The target was a YprB ribonuclease H-like domain-containing protein from Halobacteria, possibly just one domain of it. Its binding site consisted mostly of loops and helices, where exposed hydrophobic side chains lay among charged residues and accessible backbone groups.

Target sequence: MILNKSAFDDLHDTEPLLLDIETDLQQDRIWLVGTYSYQNDAYRQFFEPDDESALLQELSEYLDDHGSEPIIYYGGNYFDEQCLSRRFDEHGITEGIDHLERAHDLGITAQQELFGPFNRHKLDVVASALGFEYQDPTVDGFVVGSKYTRYLLDGEEPDWDRLKQYNNDDVTALRTIVDHIRS

Starting binder, a helical minibinder of 67 residues: MKTEDEKKYEKLQKYLEENKDKFTEEELKEIKKALKYYYIEGQSDSSFRALLRRIGKPKELLRIYLD

Backbone model:
């Protein structure tokens, strides 16, 4: 498979930071952010179900430490970037917003190259076509968002490890796509 | 035989039918379209989440138990 090389030149010559967020269903709160750094060959999760400000402050400091790395996420319509921008702004964390200038929505670019301009596919579909398999196929982003929304509304505590596993699998799915592009 | 995504879609359709009085007909049409895009057509969930934010329904109206 051949992708548009100019859209991905940074991926060949740099080591990006991969990022995936989890929200409630209405995007009023971010409670989990998963990352993978090619530079460090390391995953990291920022998990704060009750303290979004602490999560975002830690994330902003982490992004600052990784300031030379382009940020790659898989949204399809700039979802993660826009959600992060709103939540950083709400908490007055302007450095976090500045880091988003180097963020890139692979869901837009990869869709055009892999499936053409008329066939947008969600992350798990694209990664599965490249051989990736999620550990628990009964979980997806809507399930995760629904479980967290019930926690917010009713105090019904979900299986956090199960949701964190999904987020880590999403980051690995994204890594699978980026590895394919860089190969 | 039904995939996991098709099973999830059917459960969500049942939920929306059982709770249809919490939404307008237009909201239900838009939600059902977004769920079809996500589960049946494999599109990203970002349009569905943007829809939920735009219509502003209380989060409790969309509580869904899938397992």
């Amino acid at each position: 498979m051949i992708l548009n090389k100019s859209a991905f030149d940074d991926l060949h010559d740099t080591e990006p930071l991969l990022l995936d967020i989890e929200t409630d269903l209405q995007q009023d709160r971010i409670w989990l952010v998963g990352t993978y750094s090619y530079q460090n060959d390391a995953y990291r999760q920022f998990f704060e179900p009750d303290d979004e400000s602490a999560l975002l402050q830690e994330l902003s400091e982490y992004l600052d430490d990784h300031g030379s790395e382009p940020i790659i996420y898989y949204g399809g319509n700039y979802f993660d970037e826009q959600c992060l921008s709103r939540r950083f702004d709400e908490h007055g964390i302007t450095e976090g917003i500045d880091h988003l200038e180097r963020a890139h929505d692979l869901g837009i670019t990869a869709q055009q190259e892999l499936f053409g301009p008329f066939n947008r596919h969600k992350l798990d579909v694209v990664a599965s076509a490249l051989g990736f398999e999620y550990q628990d196929p009964t979980v997806d982003g809507f399930v995760v968002g629904s479980k967290y929304t019930r926690y917010l509304l009713d105090g019904e505590e979900p299986d956090w490890d199960r949701l964190k596993q999904y987020n880590n699998d999403d980051v690995t799915a994204l890594r699978t796509i980026v590895d394919h592009i860089r190969s | 035989m039904k995939t996991e995504d098709e099973k999830k879609y059917e459960k969500l359709q049942k939920y929306l039918e059982e709770n249809k009085d919490k939404f307008t007909e237009e909201e239900l049409k838009e939600i059902k379209k977004a769920l079809k895009y996500y589960y049946i057509e494999g599109q990203s969930d970002s349009s569905f989440r943007a829809l939920l934010r735009r219509i502003g329904k209380p989060k409790e109206l969309l509580r869904i138990y899938l397992d």

All structures and binding effects described here were inferred by computation, and none was measured.

In the starting model, the binder's first helix formed salt bridges from D5 to target K122 and from K8 to target D140. Y38 and Y39, on its second helix, lay against the same region. On the third helix, F48 rested on target F142, while R49, L52 and R53 met the target stretch from T23 to D28. The fourth helix reached target F142, L153 and D154.

The K57Y mutant was favored by the calculation over the starting design. In the loop between the binder's third and fourth helices, lysine had only grazed target Q26. Tyrosine lay against target L25 and Q26 and hydrogen-bonded to the L25 backbone, so its ring and polar group probably suited this partly hydrophobic loop better. Nearby, binder L52 lost its hydrogen bond to target Q26, and R53 lost its bond to the target Q27 backbone but also escaped the like charge of target R86. This mutant became the current lead.

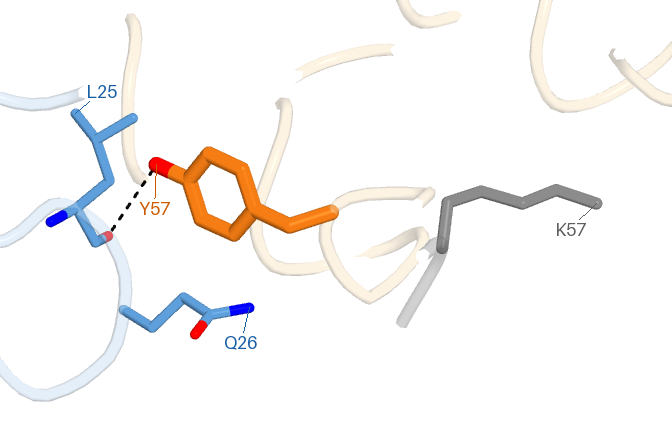
K57Y beside target L25 and Q26, with the old binder overlaid on the new pose, the old side chain in gray, the new one in orange and target residues in blue. Only one of the repeated predictions is pictured each time, with dashes for its possible hydrogen bonds; the text follows the consensus of the predictions, so the two can differ.

E4K + Q13I + I40E + S46Y was predicted to destabilize the complex severely. Binder E4 had rested on target P137 and S46 on target N77, while Q13 and I40 had no lasting target contact. The mutant could not be placed reliably on the target. Tyrosine may have been too bulky for the serine's place in the third helix, but no change was tested separately.

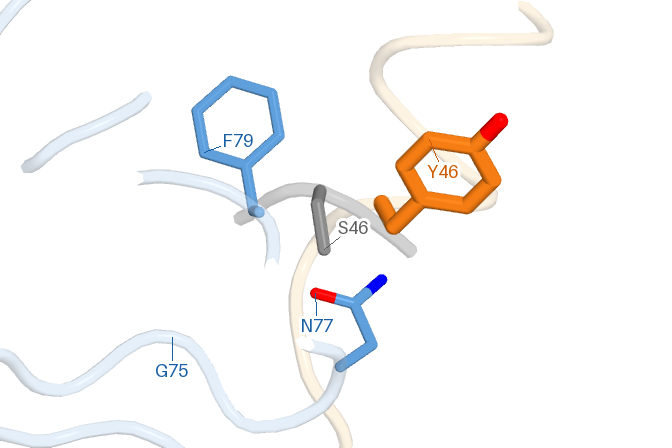
S46Y overlaid on the earlier pose, near target G75, N77 and F79.

Y38M + G42L + F48Y + L66D underperformed the current lead in silico by a wide margin. Binder Y38 had lain along target K122 and bonded to the target G141 backbone, G42 had paired backbone to backbone with target K122, and F48 had touched target F142. L66 had no steady partner in the lead. No dependable binding mode emerged. Leucine might have strained a loop shape that glycine adopts easily, although either aromatic change could also have contributed.

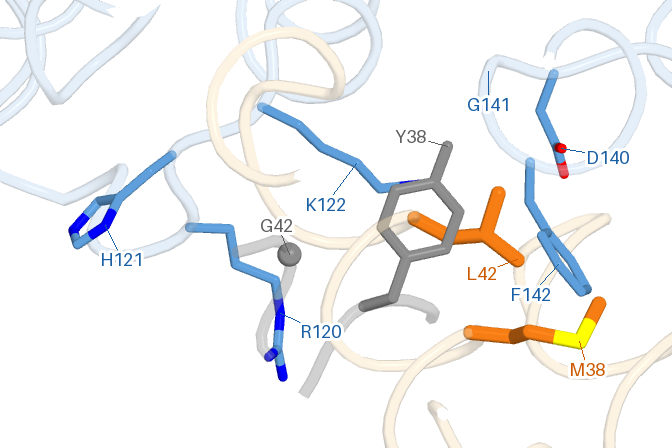
Y38M and G42L overlaid on the earlier pose, with target K122, D140, G141 and F142.

E4V + E41Q + R49V + Y57M was far less likely to bind, by the model. In the lead, binder R49 had hydrogen-bonded to target T23 and the backbone of target D24, which a short, nonpolar valine side chain cannot do. Methionine removed the ring that had covered target L25 and Q26. E4 had contacted target P137, and E41 had just brushed target H121. With the mutant's position uncertain, the losses at 49 and 57 were only plausible causes.

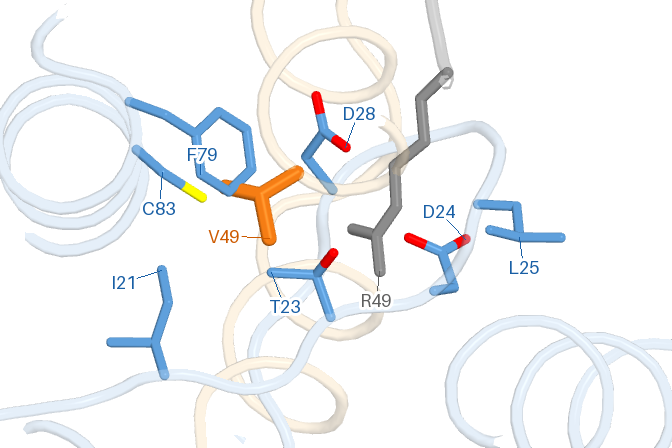
R49V superposed on the earlier pose, among target T23, D24, L25 and F79.

The single change Y65F was strongly disfavored by the calculation. On the binder's fourth helix, Y65 had both leaned on target R150 and hydrogen-bonded to it. Phenylalanine keeps the ring without the hydroxyl, and the mutant found no well-defined placement. This suggested that the polar contact helped hold the current lead in position.

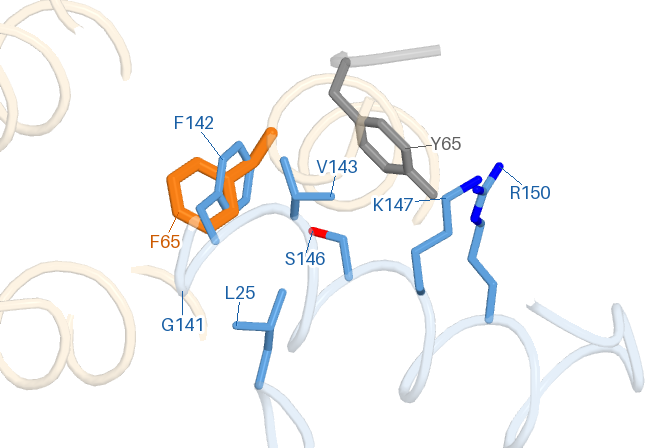
Y65F overlaid on the earlier pose, near target L25, F142, S146 and R150.

Y37N also underperformed heavily in silico. Y37, on the binder's second helix, had made no steady contact with the target, yet the mutant gave no trustworthy complex. The contacts did not explain this. Asparagine is smaller and a poor helix former, so an effect on the binder's own structure was possible.

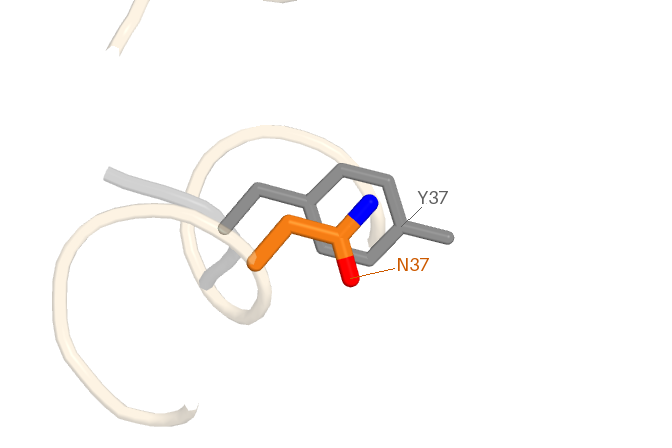
Y37N overlaid on the earlier pose, with no target residue close enough to draw.

F48Y alone was predicted to destabilize the complex greatly. Binder F48 had met the ring of target F142, and with tyrosine the arrangement became uncertain. The added hydroxyl may have lacked room or a hydrogen-bond partner at this hydrophobic contact. This change could have sufficed to sink the earlier combination containing it, though that did not clear the other changes there.

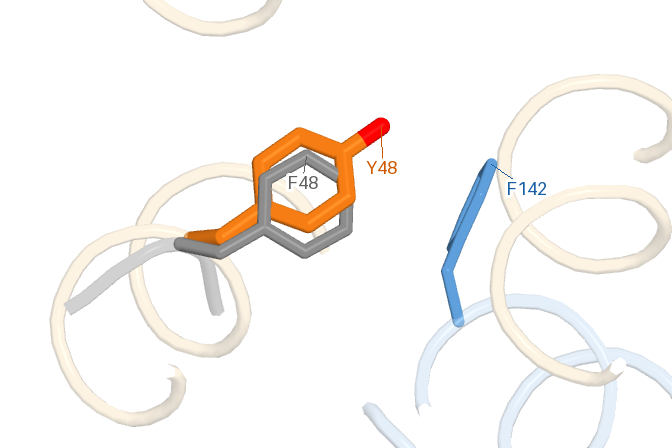
F48Y superposed on the earlier pose, next to target F142.

The calculation strongly disfavored E4W + Y38F + Y39L + Y57L. The binder's tyrosines had all made hydrogen bonds: Y38 to the target G141 backbone, Y39 to target D140 and Y57 to the target L25 backbone. Their replacements were purely hydrophobic, and tryptophan added bulk where E4 had met target P137. No reliable complex was obtained. Losing the hydroxyls was a reasonable explanation, but the individual effects could not be separated.

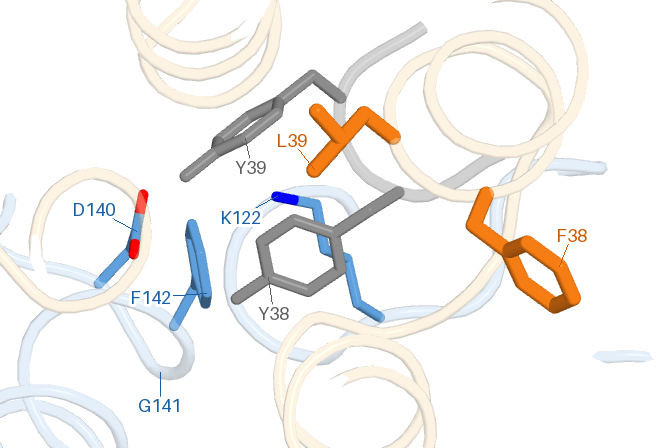
Y38F and Y39L overlaid on the earlier pose, beside target K122, D140, G141 and F142.

By the model, E4K + D45Q + Y57K + Y65F was much less likely to bind than the current lead. It undid the favored tyrosine at target L25 and Q26 and again removed the hydroxyl facing target R150. It also reversed a binder charge beside target P137 and neutralized D45, which had scarcely reached target G141. Its placement was unresolved, and the earlier single mutants pointed to the changes at 57 and 65 as likely contributors.

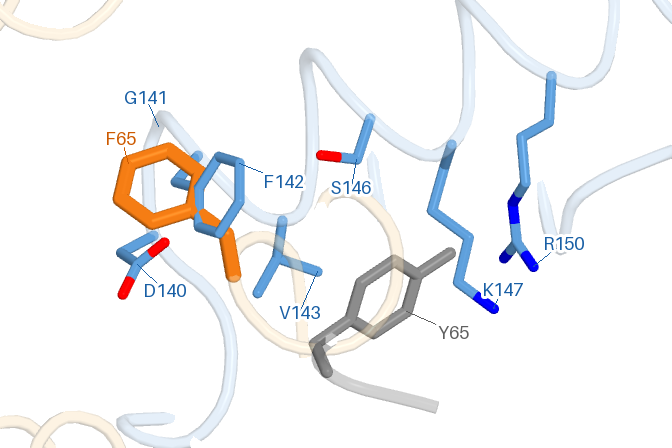
Y65F superposed on the earlier pose, with target F142, V143, K147 and R150.

L61W underperformed the current lead in silico. Leucine, on the binder's fourth helix, had only skimmed target F142, whereas tryptophan settled against it, and binder Y38 gained contact with target D140. These added contacts did not account for the decline. The large indole may have carried a cost in fit that outweighed the extra surface it covered.

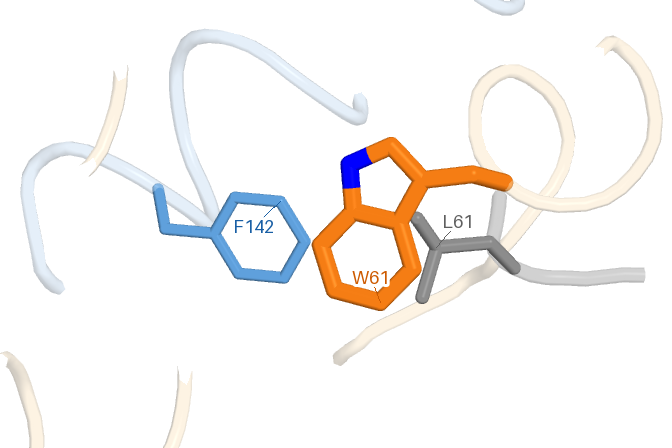
L61W next to target F142.

D5V + I40E + G42S + S46T was predicted to destabilize the complex sharply. Valine removed the salt bridge from binder D5 to target K122, along with its proximity to the like charges of target D124 and D140. Serine replaced the loop glycine bonded to the target K122 backbone, and threonine added a branch where S46 had met target N77. I40 had no stable target contact. The model settled on no clear arrangement, perhaps because the hold on target K122 was disturbed from both helix and loop.

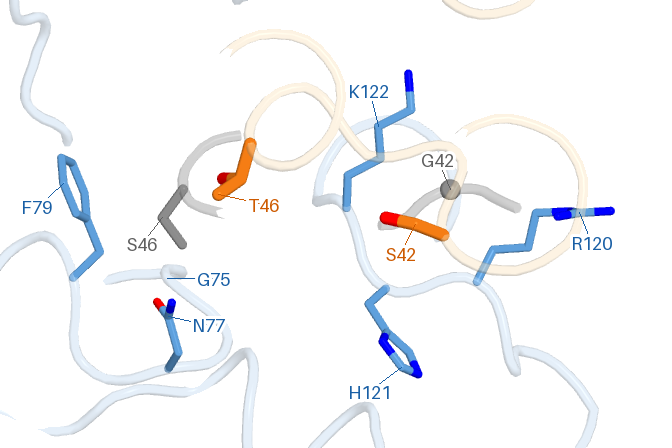
S46T and G42S overlaid on the earlier pose, near target N77, F79, R120 and K122.

D5N + S46Y + R49I + Y57K was heavily disfavored by the calculation. The binder gave up the charge paired with target K122, the arginine bonded to target T23 and D24, and the ring on target L25 and Q26, while gaining bulk beside target N77. New contacts could not be assigned with confidence, and any of these changes might have been responsible.

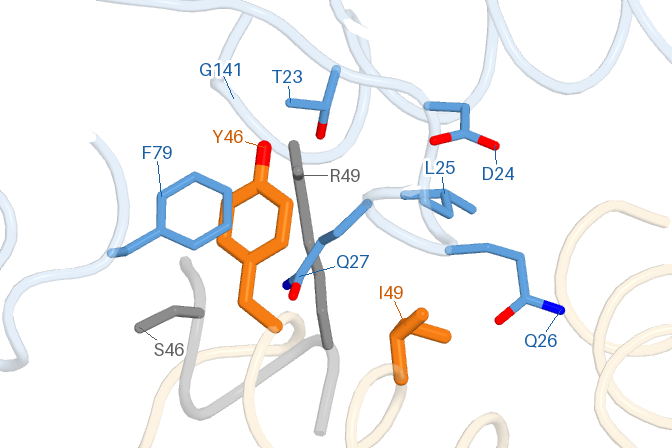
R49I and S46Y with target T23, D24, L25, Q27 and F79.

E41K made the binder far less likely to bind, by the model. E41, on the second helix, had only a glancing contact with target H121, too little to explain why the mutant lacked a dependable placement. Charge offered a possible reason: target H121 lies between R120 and K122, and this basic loop could have repelled a lysine.

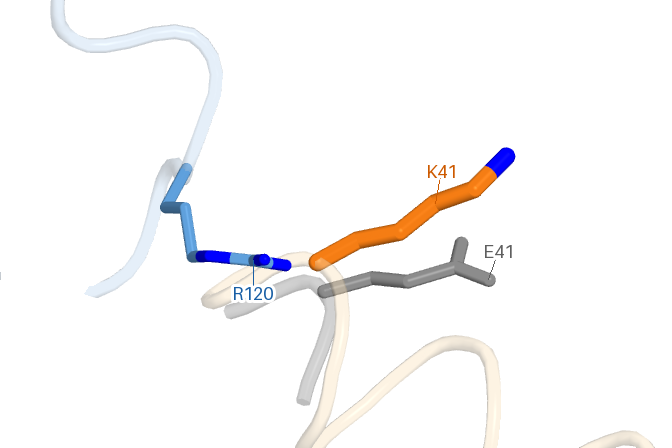
E41K superposed on the earlier pose, near target R120.

In silico, R49W greatly underperformed the current lead. Arginine had reached from the binder's third helix to hydrogen-bond with target T23 and the D24 backbone. The tryptophan mutant could not be positioned with confidence. Although target L25 and F79 offered hydrophobic surface nearby, a broad, rigid ring probably could not substitute for a flexible chain with a charged tip.

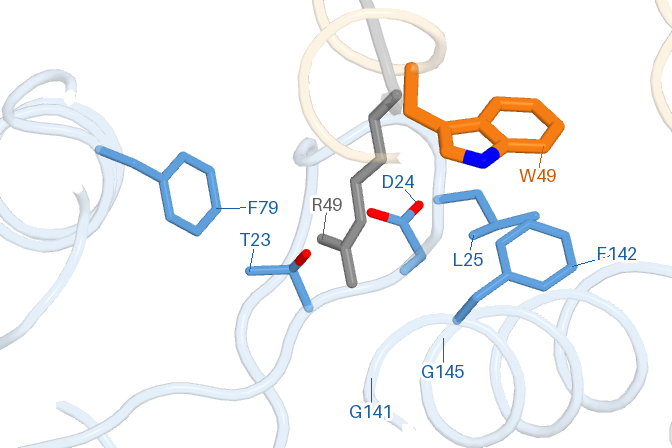
R49W among target T23, D24, L25, F79 and F142.

L12R + Y37N + Y65F + D67S was strongly favored by the calculation and became the current lead, with K57Y retained. On the binder's first helix, L12 had lacked a steady partner in the previous lead, whereas R12 formed a salt bridge with target D140. At binder position 65, the tyrosine's contacts with target R150 gave way to phenylalanine packing against target L25 and F142, a natural setting for a nonpolar ring. Positions 37 and 67 had no lasting target contact before or after.

The surrounding interface shifted too. Binder D45 and R49 came to rest on target F142 and L52 on target L25, and D5 was no longer close to the like charge of target D140. The hydrogen bonds from Y38 to target G141 and from R49 to target T23 disappeared. Y37N and Y65F had each been strongly disfavored alone, so their effects evidently depended on the accompanying changes. The new salt bridge may have supported an arrangement that let F65 reach the hydrophobic patch, but no single change could be credited.

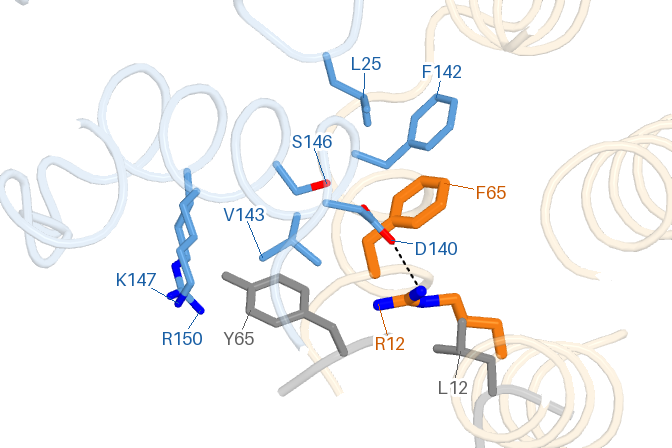
Y65F and L12R with target L25, D140, F142 and R150.

Against this lead, D5S + K22E + R49Y + R53K was predicted to destabilize the complex substantially. Binder S5 lost the salt bridge to target K122. K53 kept neither the arginine's salt bridge to target D28 nor its bonds to the target Q26 and Q27 backbone, yet remained near the positive target R86. Y49 touched target L25, Q27 and F142 where arginine had touched F79 and F142, and binder position 22 stayed out of the interface. Binder Y57 and L62 gained packing around target L25, but the links from R12 to target D140, Y38 to target K122 by backbone hydrogen bond, and E4 to target T138 were lost. The extra packing apparently could not make up for the missing polar contacts.

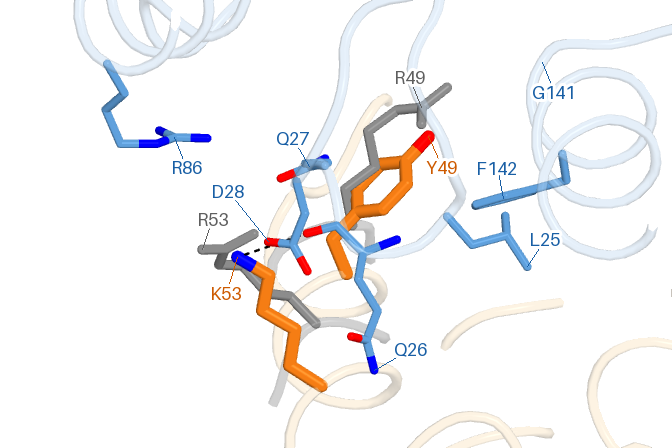
R49Y and R53K beside target L25, Q26, Q27, D28, R86 and F142.

K8M + Y38R + R53E + F65V was much less likely to bind than the current lead, by the model. Methionine removed the binder charge paired with target D140, and arginine put a positive charge where Y38 had lain on target K122 and F142. Glutamate reversed the charge facing target D28, and valine shortened the side chain that had covered target L25 and F142. No credible placement remained. Repulsion and lost packing were both plausible causes, but neither was isolated.

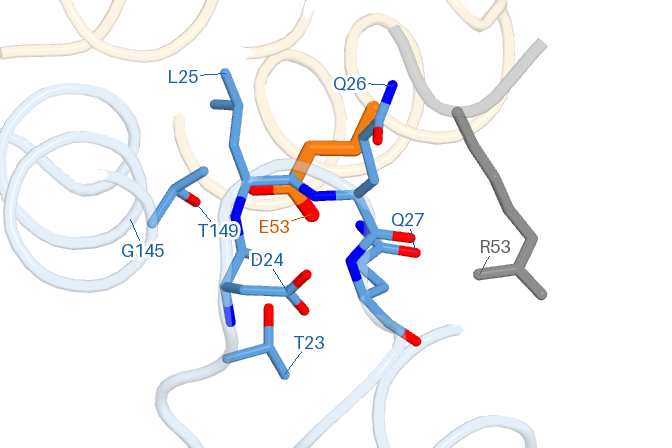
R53E overlaid on the earlier pose, near target D24, L25, Q26 and Q27.

The best design overall carried L12R + Y37N + K57Y + Y65F + D67S. It far outperformed the starting binder in silico, and its interface was predicted with confidence.

Final sequence: MKTEDEKKYEKRQKYLEENKDKFTEEELKEIKKALKNYYIEGQSDSSFRALLRRIGYPKELLRIFLS

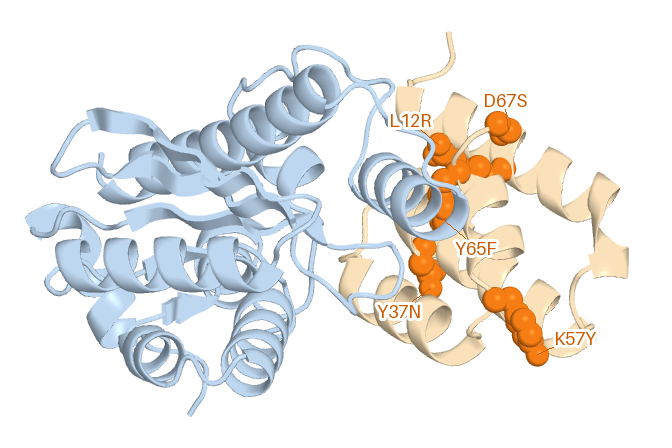
The whole final complex, with the target in pale blue, the binder in pale orange and the side chains that differ from the start as orange spheres.

The predictions favored a binder that covered target F142 and L25 with aromatic and aliphatic side chains, supplied here by Y38, F48, L52 and F65 along with the long chain of R49. Binder P58, K59, L62 and L66 extended the packing along the target helix from S146 to L153. Around this center, the favored design matched the target's charges: basic K8 and R12, helped by the hydrogen-bonding Y39, at target D140, acidic D5 at target K122, and arginine at 53 for target D28 and the neighboring backbone. The small loop residues G42 and S44 paired with the backbone of target K122 and R120. Tyrosine was preferred to lysine at binder position 57 when introduced, although it was not among the steady contacts of the final model.

The predictions argued against tryptophan at binder positions 49 or 61, tyrosine at 48 and lysine at 41, each tested alone, and against combinations that stripped several salt bridges or hydrogen bonds. Phenylalanine at 65 and asparagine at 37 were favored only when they came together with L12R and D67S, so the calculations supported keeping those changes as a set.